Shaping an antibody against an Actinomycetes toxin

The target is the toxin component of an Actinomycetes toxin-antitoxin system: MRIYRSAFKHGVAEANIETAVASSHRRFRIGEDPVRWLYLGSDTAGRFLEIITIMGDDGGETVIHAMKARKQYLDPTSARRRKRK

The starting binder is an antibody Fv: VH: DVQLQESGPSLVKPSQTLSLTCSVTGDSISGKSWSWIRKFPGNRLEYMGYVFGSFFNEYNPSLKSRISITRDTSKNQYYLDLNSVTTEDTATYYCANDNLRYWGQGTLVTVSA VL: DIVLTQSPATLSVTPGNSVSLSCRASQSIDKYFHWYQQKSHESPRLLIKAANKLESGIPSRFSGSGSGTDFTLSINSVETEDFGMYFCQQVLPDVFTFGGGTKLEIK

HC and LC mark the binder's heavy and light chains, and unprefixed residues are the target's. Numbering runs sequentially along each chain.

The site includes a hydrophobic patch, F28, I30, L38, I52 and Y73, facing HC CDR2. The light chain reaches Y4, P34 and I54, and both chains approach the charged stretch from E32 to R36. All structures and binding effects here are a model's predictions, presumably reasonable but not measured.

Do HC S54G, HC F56P, LC Y32W and LC F96D together leave predicted binding increased, decreased or unchanged? Greatly decreased, so we keep the start. HC F56 originally lies against L38, E50, I52 and Y73, and LC Y32 against P34 and I54, while the other two only graze the target. The variant cannot be placed reliably. Trading a well-packed ring for backbone-restricting proline is a plausible cause, though nothing isolates it.

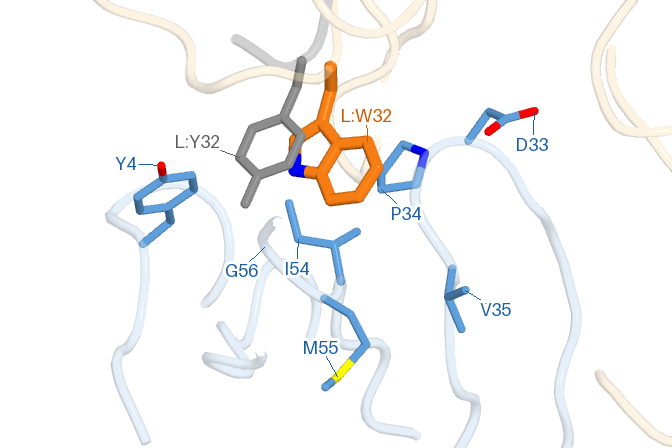
LC Y32W, laid onto the earlier pose, with the old side chain gray, the new one orange and target residues including P34 and I54 blue. Throughout, dashed lines are the polar contacts of just the one model drawn; the text goes by what most predictions agree on, which may be fewer bonds.

Does the variant with LC Y32I and LC P93V show enhanced predicted affinity? Yes, enhanced, and it becomes the running best. LC I32 covers P34 and I54 as tyrosine did. Where proline only brushed R36 and I64, LC V93 rests on S6. LC F96 also settles against R36, although LC D94 loses its hydrogen bond to H65. Removing proline may let this loop fit more closely.

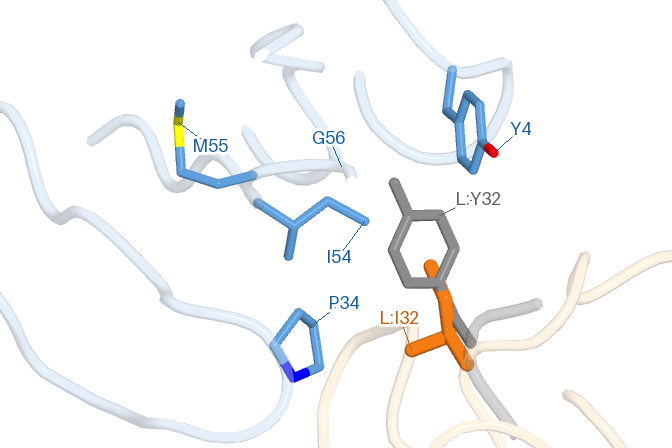
LC Y32I beside P34 and I54.

Put plainly, do LC V91N and LC D94T help or harm modelled binding? They help, and both carry forward. Valine made only glancing contacts, whereas LC N91 hydrogen-bonds to the D33 backbone and makes a backbone hydrogen bond with R36, as LC L92 now does too. LC T94 gives up a salt bridge to K9, and HC E58 loses one to R36. The new hydrogen bonds may outweigh these losses and some lost packing.

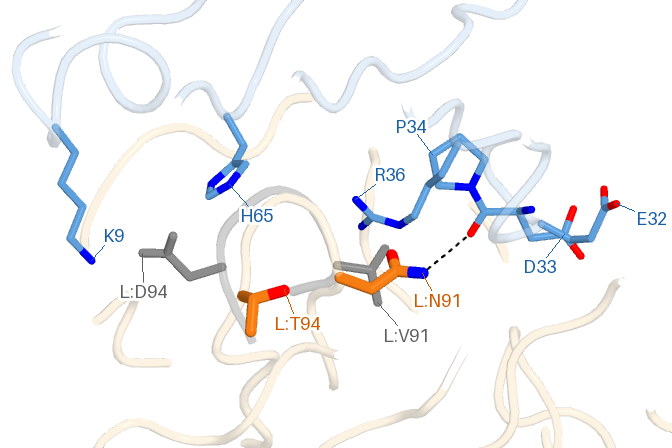
LC V91N and LC D94T with K9, D33, R36 and H65.

Do HC N57I and HC N99Y strengthen binding? No, it is predicted to get much weaker, and both are dropped. HC I57 touches A79, but the backbone hydrogen bond to R70 is gone. HC Y99 leans on G31 in place of packing against E32 and bonding to D33, and LC N91 loses its D33 bond too. Extra bulk seems poor compensation for well-placed polar contacts.

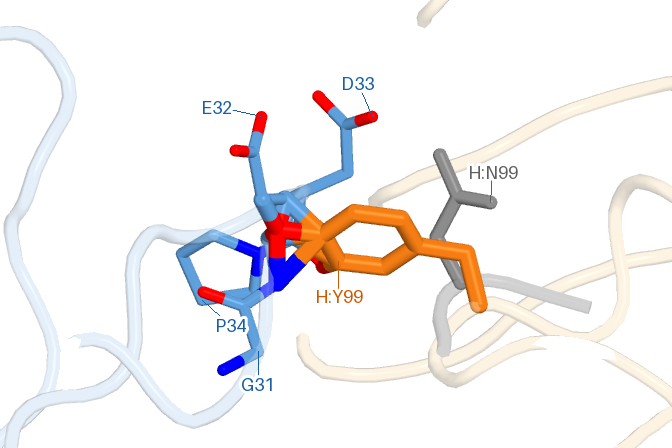
HC N99Y near G31, E32 and D33.

Is the combination of HC E58M, HC D98S, LC D30E and LC L92I affinity-enhancing, affinity-reducing or neutral? Affinity-enhancing, by prediction, and it is our new running best. HC M58 fits against I52 and H65, which glutamate scarcely reached. HC S98 removes a negative charge beside E32, presumably easing repulsion. The longer LC E30 gains a salt bridge to R2, and LC I92 keeps Y4 while exchanging its R36 bond for packing on I54. Any of these could contribute.

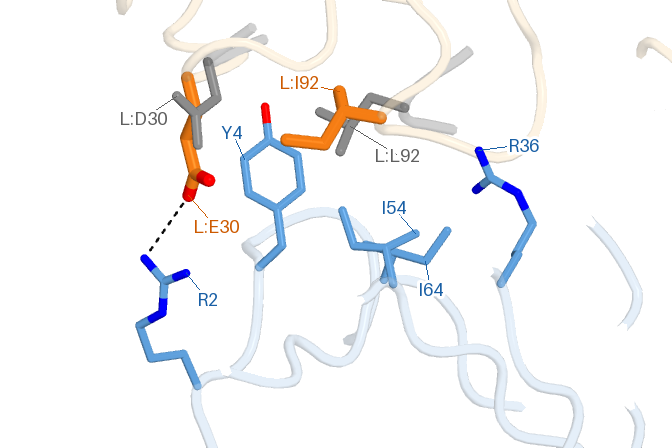
LC L92I and LC D30E with R2, Y4 and I54.

Would a variant with HC S33N, HC S54L, HC S98V and LC N91F bind better or worse than the running best? Far worse, the model predicts, so we discard it. HC N33 retains the bond to the I30 backbone, and HC positions 54 and 98 remain marginal. LC F91 gains packing on D33, P34 and R36, but its ring cannot hydrogen-bond to the D33 backbone. That may matter, as may the lost R2 salt bridge and HC F55's lost contact with L38.

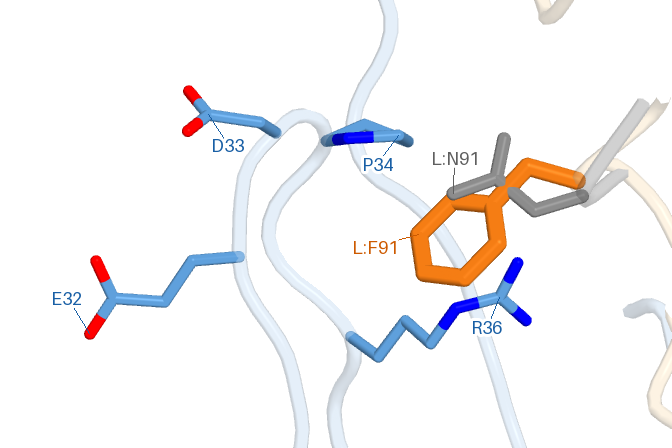
LC N91F among D33, P34 and R36.

With HC F55W and LC F96H, is computed binding increased, decreased or unchanged? Essentially unchanged, and neither is kept. Tryptophan preserves contact with F28, L38 and Y73, adding L40 and a backbone hydrogen bond to Q72. Histidine largely lets go of R36, and light-chain packing on R5 and I54 diminishes. Gains and losses may cancel.

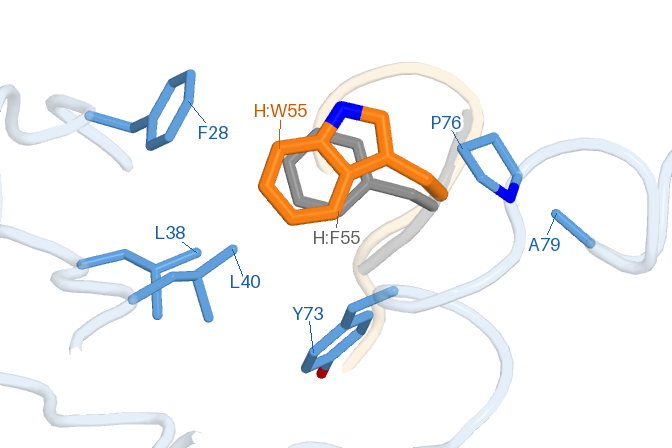
HC F55W with F28, L38, L40 and Y73.

Do HC N57R and LC I92Y enhance expected affinity? No, it is diminished, and the running best stands. Arginine retains the backbone bond to R70 and packing on Y73, but loses asparagine's other hydrogen bonds to both and brings positive charge near R70. LC Y92 still meets Y4 and I54, while LC I32 loses I54. Either lost bonding or crowding could be responsible.

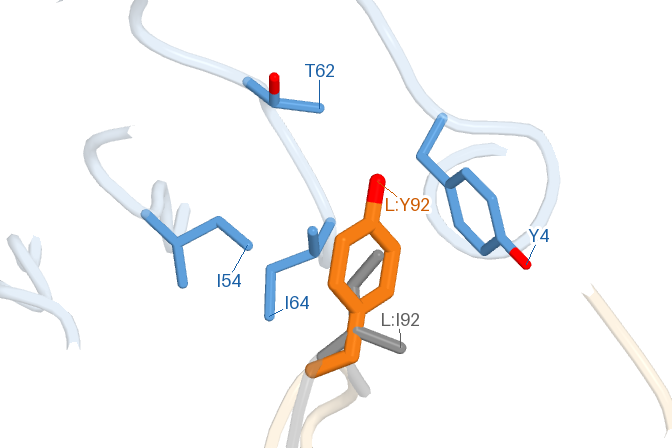
LC I92Y near Y4, I54 and I64.

Do HC Y50S and LC K49T help or harm predicted binding? Neither, really, so both are left behind. The shorter side chains surrender packing on I30 and a salt bridge to D33, respectively. However, HC F56 now reaches I30 and HC R101 pairs with D33, suggesting that other residues can take over these jobs.

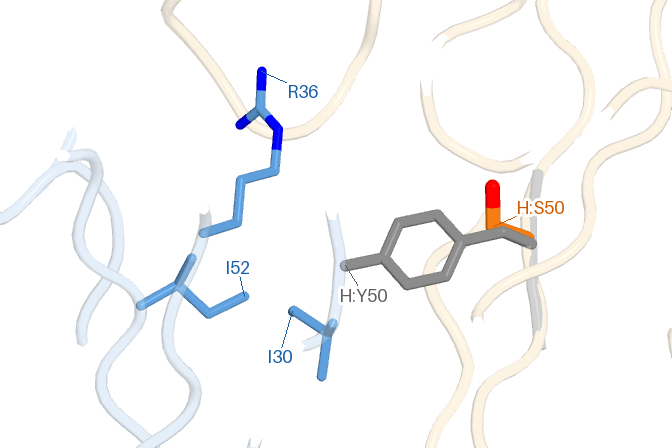
HC Y50S with I30, R36 and I52.

Do HC F52H, HC F56V, LC S28A and LC V93Y strengthen binding? No, modelled binding gets far weaker, and none is kept. Beforehand, HC F52 covers F28 and I30, HC F56 covers L38 and I52, and both light-chain residues contact Y4. No dependable pose emerges afterward, so we can only infer that a more polar ring and a smaller side chain cover the hydrophobic patch poorly.

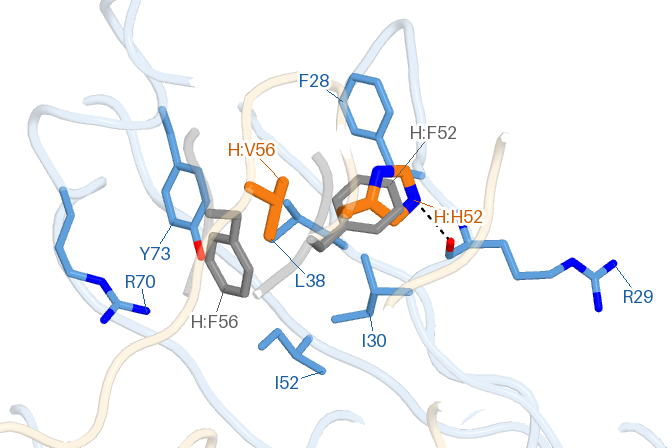
HC F56V and HC F52H with F28, I30, L38 and I52.

Should we call HC S98M with LC H34N affinity-enhancing, affinity-reducing or neutral? Neutral in the prediction, leaving the running best in place. Methionine packs against I30 and R36 where serine only skimmed the surface, and LC N34 loses a faint contact with D33. New light-chain hydrogen bonds to R36 appear, but HC N99 releases E32 and D33, perhaps an even trade.

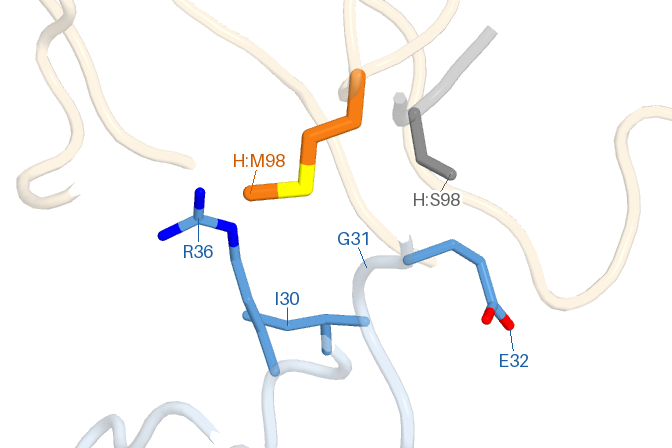
HC S98M near I30, E32 and R36.

Would the variant with HC M58Q and LC K53N bind better or worse? Neither; it is predicted to bind about the same and is not adopted. Glutamine loosens the packing on I52 and H65, and LC N53 forfeits a salt bridge to D57. Apparently neither interaction is essential, though the contacts do not explain why the losses cost so little.

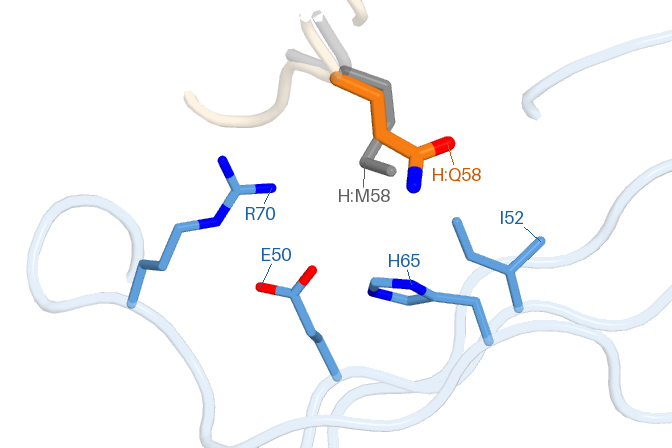
HC M58Q among E50, I52, H65 and R70.

Are LC Q27T and LC I92M a help or a harm to computed binding? Neither, really, and we keep the running best. Threonine retains only a light touch on R5. Methionine covers Y4 and I54 as isoleucine does and adds a backbone hydrogen bond to R36, so this spot seems to accept several aliphatic shapes.

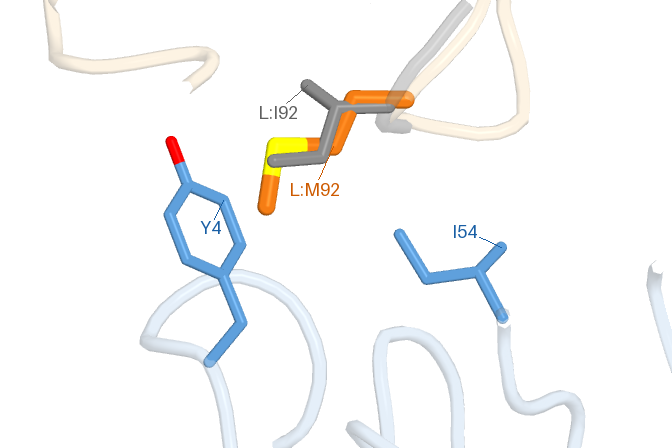
LC I92M beside Y4 and I54.

Do LC E30G and LC I32Y strengthen binding? No, predicted binding stays about the same, and neither carries forward. Glycine loses the R2 salt bridge, while the restored tyrosine meets P34 and I54 just as isoleucine does. Unless the substitutions offset each other, this trial suggests that neither the bridge nor the choice between those side chains matters much.

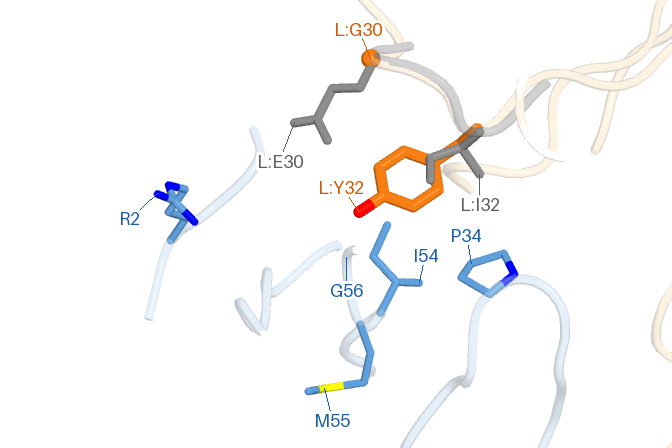
LC I32Y and LC E30G with R2, P34 and I54.

Do HC F52Q, HC S98R, LC S28V and LC T94L increase predicted binding, decrease it or leave it unchanged? They decrease it sharply and are dropped. In the running best, HC F52 rests on F28 and I30, LC S28 makes a backbone hydrogen bond with Y4, and the other two hardly engage. The variant's placement is too uncertain to read contacts, but losing the HC F52 ring is again a suspect.

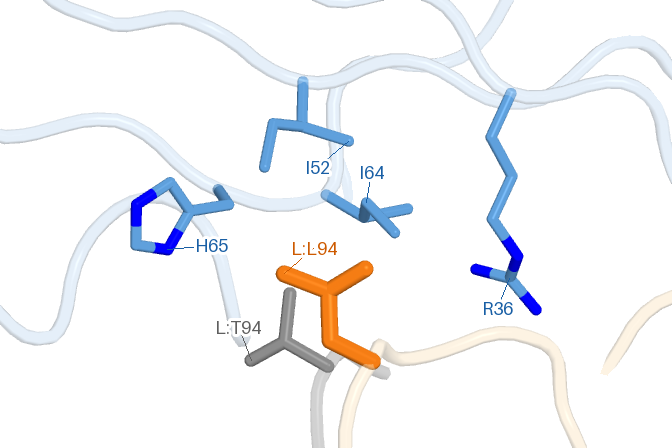
LC T94L near R36, I52, I64 and H65.

The overall best, predicted to bind far better than the start, carries HC E58M and HC D98S, plus the LC substitutions D30E, Y32I, V91N, L92I, P93V and D94T: VH: DVQLQESGPSLVKPSQTLSLTCSVTGDSISGKSWSWIRKFPGNRLEYMGYVFGSFFNMYNPSLKSRISITRDTSKNQYYLDLNSVTTEDTATYYCANSNLRYWGQGTLVTVSA VL: DIVLTQSPATLSVTPGNSVSLSCRASQSIEKIFHWYQQKSHESPRLLIKAANKLESGIPSRFSGSGSGTDFTLSINSVETEDFGMYFCQQNIVTVFTFGGGTKLEIK

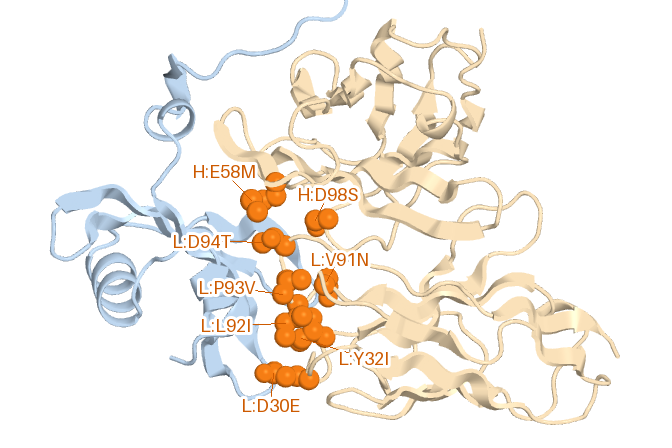
The final complex, with the target pale blue, the binder pale orange and side chains that differ from the start as orange spheres.

So what does this target want? Since substitutions always come in groups, each positional preference is an inference. The predictions favor hydrophobic aromatic rings at HC 52, 55 and 56 over F28, I30, L38, I52 and Y73. Beside that patch they favor compact hydrogen-bonding side chains: asparagine at HC 57 for R70 and Y73, and at HC 99 and LC 91 for D33.

They also favor an uncharged HC 98 near E32, an aliphatic LC 92 against Y4 and I54, and isoleucine or tyrosine at LC 32 over P34. Salt bridges to R2 and D57 look optional. They argue against shrinking the rings at HC 52 and 56 or making them polar, and against exchanging those asparagines for bulkier side chains that lose their hydrogen bonds.